A binder for the bacterial (S)-ureidoglycine aminohydrolase cupin domain-containing protein faced a surface of strands and loops, where charged side chains lay among aromatic rings and small polar groups. Polar groups give up water when they are covered, so the problem was to fit the surface closely while offering them suitable partners.

Target sequence: MTHFPGASERSFPSMEVEGCNAWLGDVAASDDPDKTIVSGFFRMEKSDKPLVYDYTYHEMKCIFAGGFTITDETGQSVEARPGDVFYFPAGSQITFETDDFGVGFFCGQRREGEG

Starting binder sequence: SREAARALQAALRELRELVAERAEREGMSREEALELRRRKFAVLIREYEALRRAGRSPSGLKEFVDRLMQ

This is the structural model for those sequences.
């Protein structure tokens, strides 16, 4: 097993999305090329634009801190709080917004660096 | 690679815009627009995965989206 102490407190790279104060960093990837999983943290702060993300892979996300308004492509919308878990299927379009900040821990079925 | 993933995300953003434009122009219902997106998204993802398996650059994905939405 590998321990990643304090990983939630790291500084993560910007997602480089115009109008969005959003950061995403991979912490760990499994060593299985057929069923690779990647975990890390996503942070968003109050932004000029909502972050719209098209999932090309399956992801679980647990809200770790702060909060989000999370809306899917069907118009279903949730006010997410710490401890909430979301499943984002491949092919979904998810909109993330926050009035202050939010942090999520994710596990996605993708390769490292592809979030 | 991160570059390949950025190219895919840029192509997906363009596809999203083109689907929205067609849906508005053709007066599509919400359900019709979602189905259009689902079908075109699947085609783009298959093209991307084929390029990756072949070791080819995804630099042409934006042009592929334009053809896909003709």
């Amino acid at each position: 097993m590998t321990h990643f102490p304090g990983a939630s407190e790291r500084s993560f790279p910007s997602m480089e999305v115009e109008g969005c104060n959003a950061w995403l960093g991979d912490v760990a990837a499994s060593d299985d090329p057929d069923k690779t999983i990647v975990s890390g943290f996503f942070r968003m702060e109050k932004s000029d634009k909502p972050l719209v993300y098209d999932y090309t892979y399956h992801e679980m996300k647990c809200i770790f801190a702060g909060g989000f308004t999370i809306t899917d492509e069907t118009g279903q919308s949730v006010e997410a709080r710490p401890g909430d878990v979301f499943y984002f299927p491949a092919g979904s379009q998810i909109t993330f917004e926050t009035d202050d900040f939010g942090v999520g821990f994710f596990c996605g079925q993708r390769r490292e660096g592809e979030g | 690679s991160r570059e390949a993933a950025r190219a895919l995300q840029a192509a997906l953003r363009e596809l999203r815009e083109l689907v929205a434009e067609r849906a508005e122009r053709e007066g599509m219902s919400r359900e019709e627009a979602l189905e259009l997106r689902r079908r075109k998204f699947a085609v783009l993802i298959r093209e991307y995965e084929a390029l990756r398996r072949a070791g080819r650059s995804p630099s042409g994905l934006k042009e592929f989206v334009d053809r896909l939405m003709q």

All structures and outcomes here were computed, and none came from an assay. The starting binder, a helical minibinder of 70 residues, could not be placed reliably on the target. Each variant was compared with the parent, the best design up to that point.

## Variant 1: L34F

L34F against the parent was a tie in predicted binding. An aromatic ring replaced the leucine in the binder's second helix, but neither design settled into a dependable position. The starting sequence remained the parent.

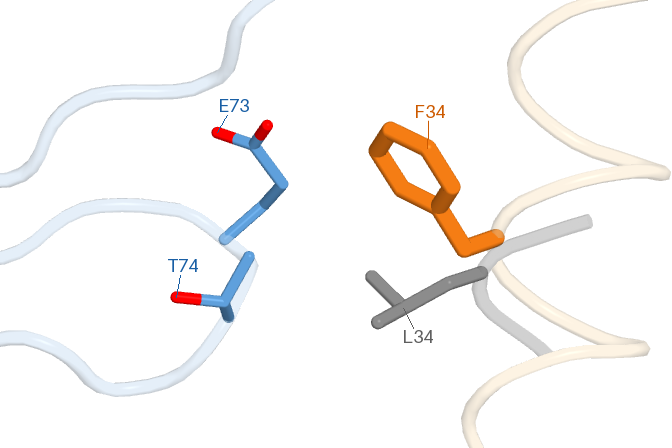
L34F is shown with target Glu73 and Thr74, with the old side chain gray, the new one orange and target residues blue, as in all the close-ups. These views use one predicted model apiece and draw its polar contacts as dashes; the text counts only contacts that most of the models share.

## Variant 2: Q9M/R37L

The short version for Q9M/R37L was weaker predicted binding. It put hydrophobic side chains in place of a polar one in the first helix and a charged one in the second. With no reliable pose for either design, contacts could not explain the loss, and the pair was dropped.

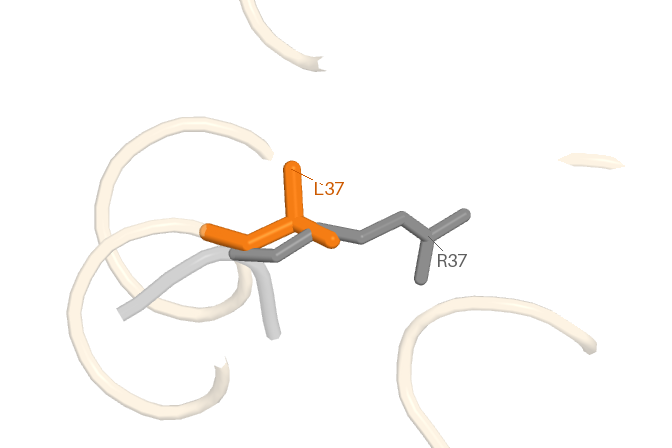
R37L is shown with the old binder laid onto the new pose and no target residue close enough to draw.

## Variant 3: A5M/I45Y

When A5M/I45Y was applied, predicted binding went down. Both substitutions added bulk, one in each helix, but the binder's placement stayed uncertain and neither could be singled out. The parent was kept.

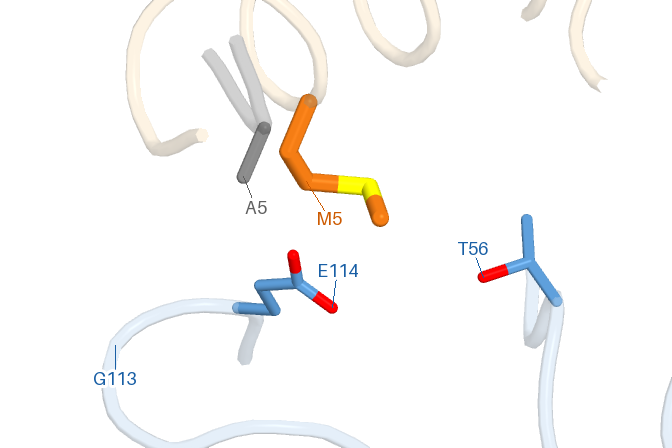
A5M is shown with target Thr56, Gly113 and Glu114.

## Variant 4: R2M/F41H

With R2M/F41H, modelled binding was essentially unaffected. Removing a charge near the binder's N-terminus and making a ring in the second helix more polar still produced no defined interface. Neither substitution was retained.

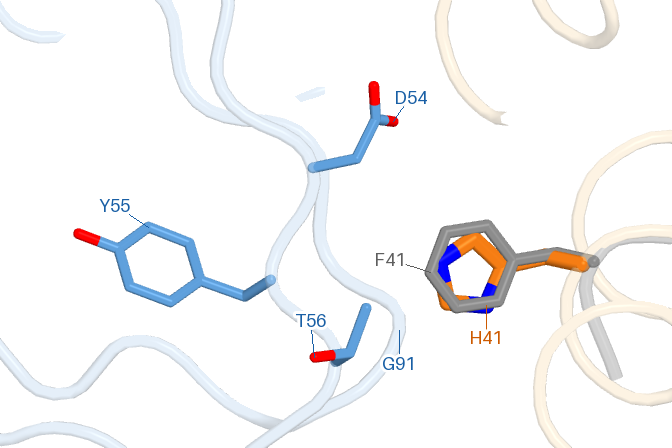
F41H is shown with target Asp54, Tyr55, Thr56 and Gly91.

## Variant 5: R2N/Q9R

The predicted outcome of R2N/Q9R was an improvement, and a credible pose appeared. Binder Arg9 lay against target Tyr53 and hydrogen-bonded both to it and to the backbone of Asp54, while binder Asn2 only grazed target Gly113. Arginine can reach further than glutamine and donate more hydrogen bonds, which suggested that Arg9 contributed more, though the two substitutions were not separated. This became the parent.

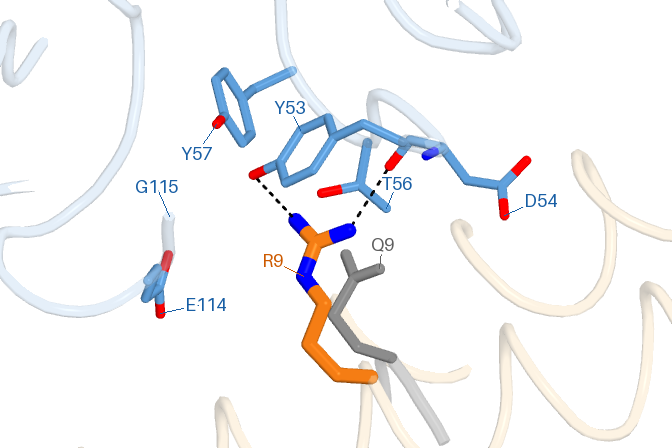
Q9R is shown with target Tyr53, Asp54, Thr56, Tyr57, Glu114 and Gly115.

## Variant 6: E49W/R52Q

Between E49W/R52Q and the parent, the predicted advantage went to the parent. Binder Glu49 had formed a salt bridge with target Arg111, and binder Arg52 had rested against the same residue despite their like charges. The variant had no dependable pose. Losing the salt bridge may have outweighed any relief from repulsion, and the pair was discarded.

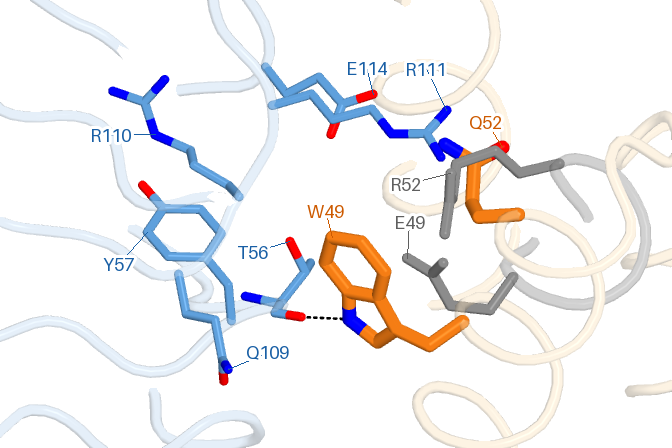
E49W/R52Q is shown with target Thr56, Tyr57, Gln109, Arg110, Arg111 and Glu114.

## Variant 7: R9W/R30A

In short, R9W/R30A gave far weaker predicted binding. It removed binder Arg9, with its hydrogen bonds to target Tyr53 and Asp54, and binder Arg30, which had bonded to the backbone of target Thr74. The pose became unreliable. Tryptophan offers a broad ring but cannot reproduce arginine's array of donors, although either substitution could have caused the loss. Both arginines stayed.

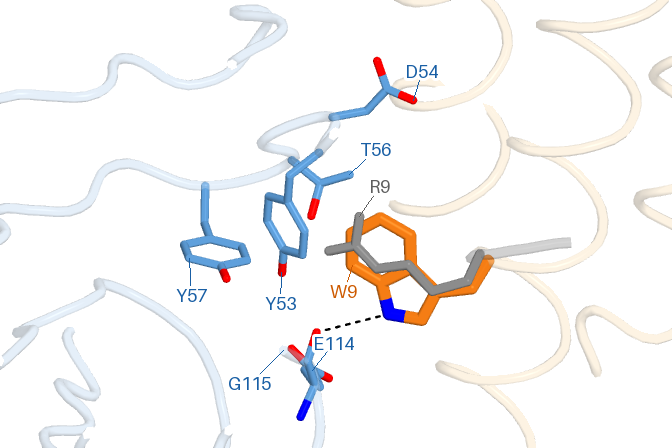
R9W is shown with target Tyr53, Asp54, Thr56, Tyr57, Glu114 and Gly115.

## Variant 8: A5E

Once A5E was introduced, predicted binding fell steeply. Binder Ala5 had sat against target Glu114, and the glutamate variant could not be placed with confidence. A larger, negative side chain beside that acidic residue probably brought both crowding and repulsion. Alanine was retained.

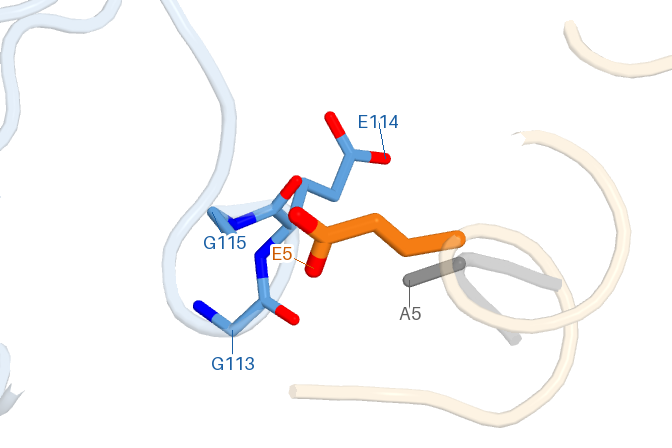
A5E is shown laid onto the earlier design's pose, with target Gly113, Glu114 and Gly115.

## Variant 9: R37F

As for R37F, predicted binding improved. Binder Arg37 had made a salt bridge with target Asp54, hydrogen-bonded to the backbone of Gly91 and Ser92, and touched Gln93. Phe37 simply lay against Gly91, where the absence of a side chain can let a flat ring approach the backbone.

Binder Arg9 and Leu12 gained contact with target Asp54, and Arg9 bonded to the backbone of target Glu114. Binder Arg16, Leu34 and Phe41 lost contact with target Val52, Glu73 and Asp54, respectively. The gain may therefore have reflected better seating of the first helix. R37F was carried forward.

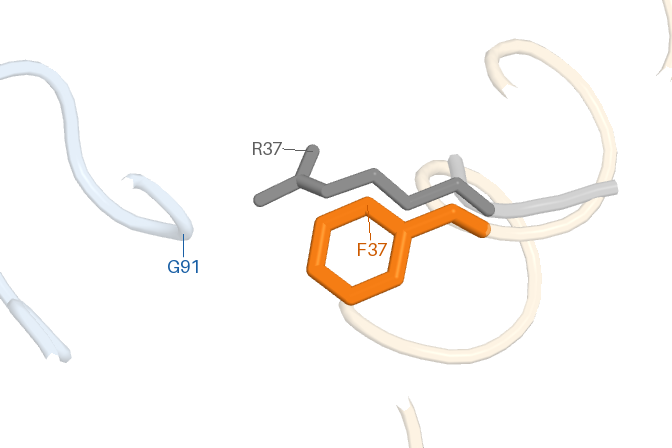
R37F is shown with target Gly91, with the old binder laid onto the new pose.

## Variant 10: L12W/R13L

The outcome of L12W/R13L was a large predicted loss, with no trustworthy pose. Binder Leu12 had touched target Asp54 and Thr56, while binder Arg13 had formed a salt bridge with Asp54 and a hydrogen bond to the backbone of Val52. Added bulk and the removal of a charge partner were both plausible causes. The parent stood.

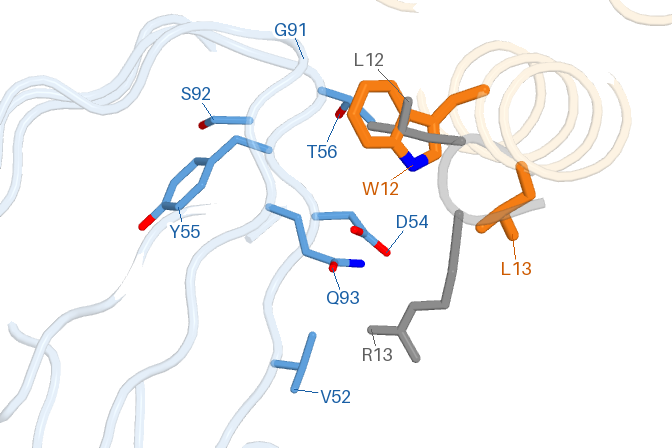
L12W/R13L is shown with target Val52, Asp54, Tyr55, Thr56, Gly91, Ser92 and Gln93.

## Variant 11: L8Y

Set against L8Y, the parent had a large advantage in predicted binding. Binder Leu8 had nestled against target Thr56, whereas tyrosine left the pose unresolved. A long, rigid ring with a polar tip presumably fitted this spot poorly, and leucine stayed.

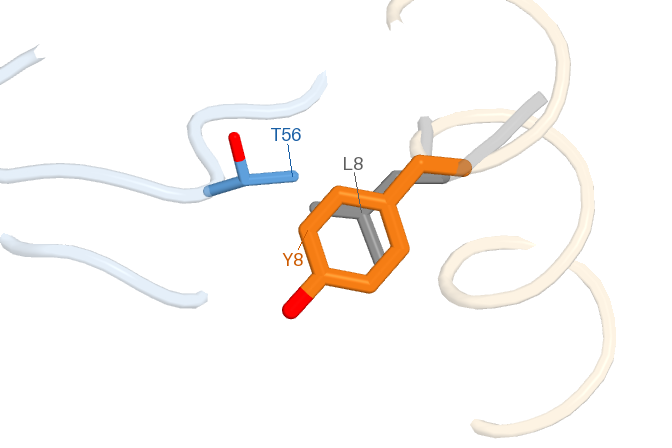
L8Y is shown with target Thr56.

## Variant 12: R13P

The brief verdict on R13P was weaker predicted binding. Binder Pro13 still touched target Asp54 but lacked arginine's salt bridge and its bond to the Val52 backbone. Proline also tends to disturb helices. Elsewhere, binder Arg38 gained a salt bridge with target Glu73, while binder Arg16 and Arg52 left target Gln93 and Arg111. The new contacts apparently did not compensate, and Arg13 was kept.

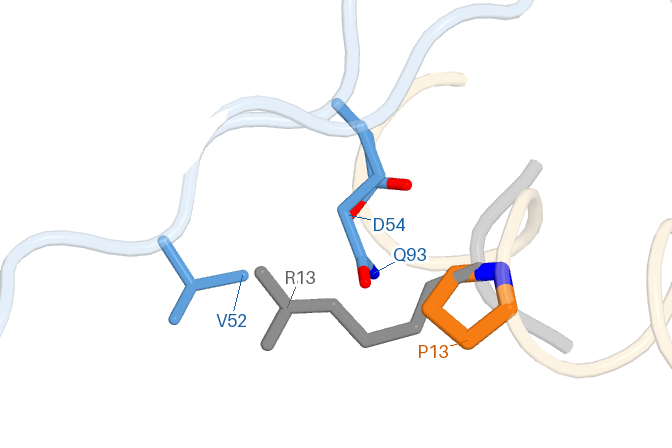
R13P is shown with target Val52, Asp54 and Gln93.

## Variant 13: R16L

Applying R16L sent predicted binding sharply down. Binder Arg16 had hydrogen-bonded to the backbone of target Gly91 and lain along Gln93. Leucine is shorter and has no side-chain donor, which probably explained why the pose became uncertain. The substitution was dropped.

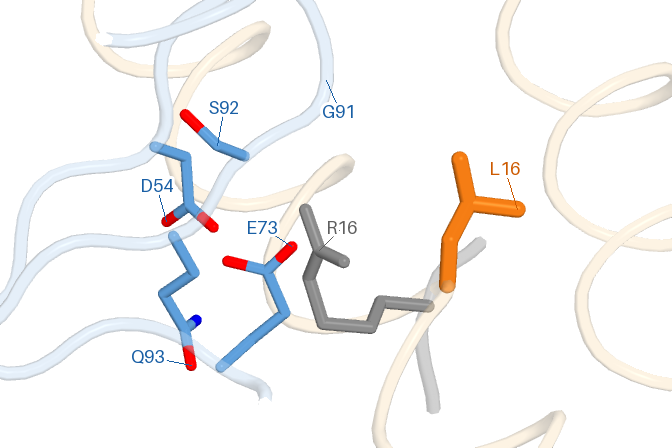
R16L is shown laid onto the earlier design's pose, with target Asp54, Glu73, Gly91, Ser92 and Gln93.

## Variant 14: L12G/F41M

With L12G/F41M, modelled binding suffered badly, and no reliable placement remained. Glycine removed the side chain that had met target Asp54 and Thr56, and it may have loosened the helix. Methionine replaced the ring that had covered target Ala90 and Gly91. Their effects could not be separated, and neither was kept.

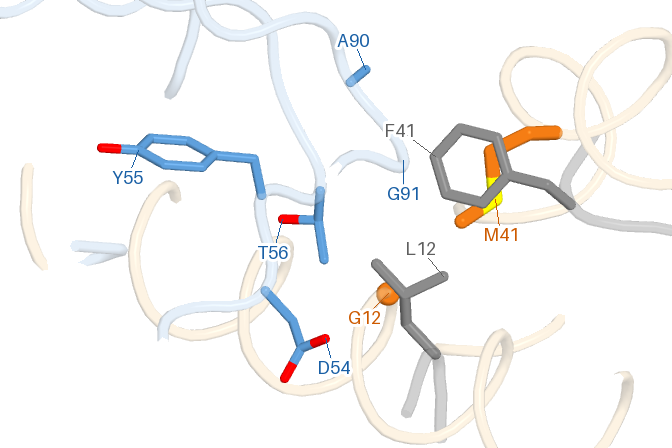
L12G/F41M is shown laid onto the earlier design's pose, with target Asp54, Tyr55, Thr56, Ala90 and Gly91.

## Variant 15: R52Y

The predicted outcome of R52Y was a loss. Binder Tyr52 kept contact with target Arg111 and removed the like-charge pairing, but the interface shifted. Binder Leu8 and Leu12 left target Thr56, and binder Arg9 traded packing against Asp54 for a hydrogen bond to Thr56. That disturbance may have outweighed new contacts from binder Phe37 to target Asp54 and binder Arg38 to target Glu73. Arg52 remained.

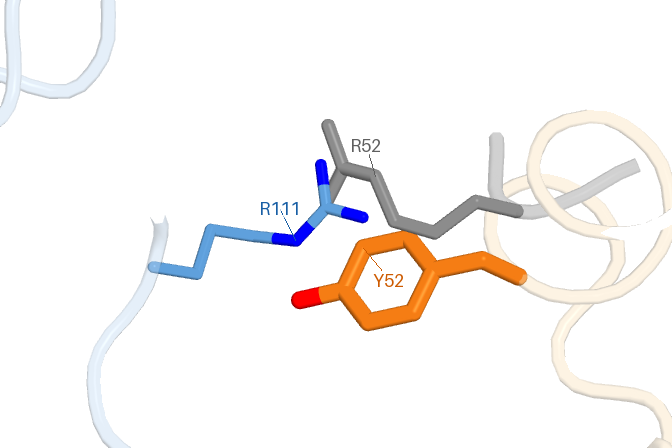
R52Y is shown with target Arg111.

## Variant 16: L8F

In the comparison with L8F, predicted binding favored the parent. Binder Phe8 still met target Thr56, and binder Arg30 gained a bond to the target Thr74 backbone, but binder Arg13 lost its bond to the target Val52 backbone. The loss was smaller than with tyrosine, suggesting that a ring was awkward here and a hydroxyl made it more so. Leu8 was kept.

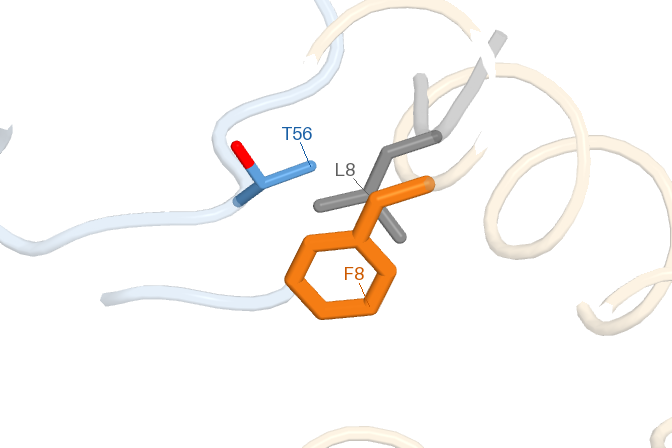
L8F is shown with target Thr56.

## Variant 17: L34R

The short version for L34R was much stronger predicted binding. Neither leucine nor arginine at binder position 34 held a steady contact with the target, so the contacts did not explain the gain. Added positive charge near an acidic surface was one possibility, but an untested one. This variant became the parent.

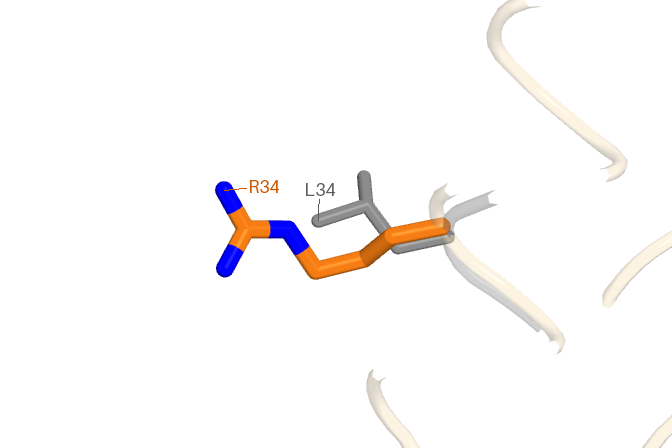
L34R is shown with no target residue close enough to draw.

## Variant 18: L12V/I45M

When L12V/I45M was applied, predicted binding went up. Binder Val12 only brushed target Asp54 and Thr56, which leucine had contacted fully. Binder Met45 settled against Thr56, which isoleucine had merely grazed, and binder Phe41 lost its contact there. The flexible methionine may have reached Thr56 more easily, but neither substitution was tested alone. Both were kept.

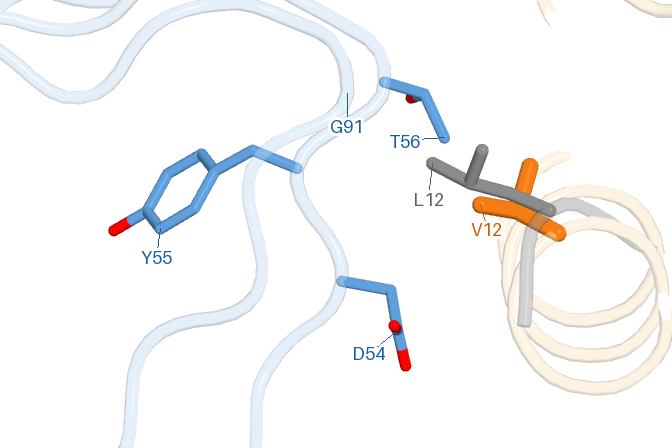
L12V is shown with target Asp54, Tyr55, Thr56 and Gly91.

## The best design and what the target wants

The best design carried R2N/Q9R/L12V/L34R/F37-free labels aside, six substitutions in all. It had a confidently modelled interface and far better predicted binding than the start.

Final binder sequence: SNEAARALRAAVRELRELVAERAEREGMSREEARELFRRKFAVLMREYEALRRAGRSPSGLKEFVDRLMQ

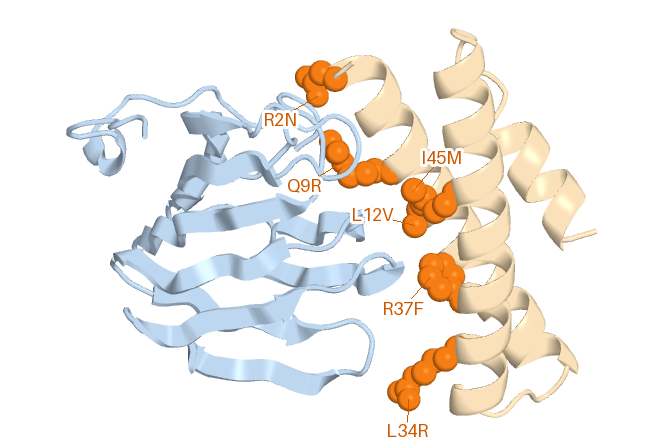
The whole final complex is shown with the target pale blue, the binder pale orange and side chains that differ from the start as orange spheres.

Relative to the start, the changes were R2N/Q9R/L12V/L34R/R37F/I45M. The predictions favored a row of arginines on the binder's first helix, supplying positive charge and hydrogen-bond donors. In the final model, Arg9 bonded to target Tyr53 and the backbone of Glu114 and Gly115. Arg13 and Arg16 formed salt bridges with target Asp54 and bonded to the backbone of Val52 and Gly91, respectively. Arg6, which was never varied, reached the backbone of target Met15.

Around these, the models favored closely fitted nonpolar side chains: binder Ala5 against target Glu114, Leu8 and Met45 against Thr56, and the rings of Phe37 and Phe41 over Gly91, with Phe41 also covering Ala90. A modest aliphatic residue suited binder position 12. Binder Glu49 and Arg52 both engaged target Arg111, and Arg34 was favored despite having no steady partner.

The predictions argued against an acid at binder position 5, aromatic rings at position 8, and removing the arginines at 13 or 16. They also disfavored replacing Arg52 with tyrosine to relieve its apparent repulsion. With less certainty, because the changes came in pairs, they argued against tryptophan at 9, 12 or 49, glycine at 12 and methionine at 41.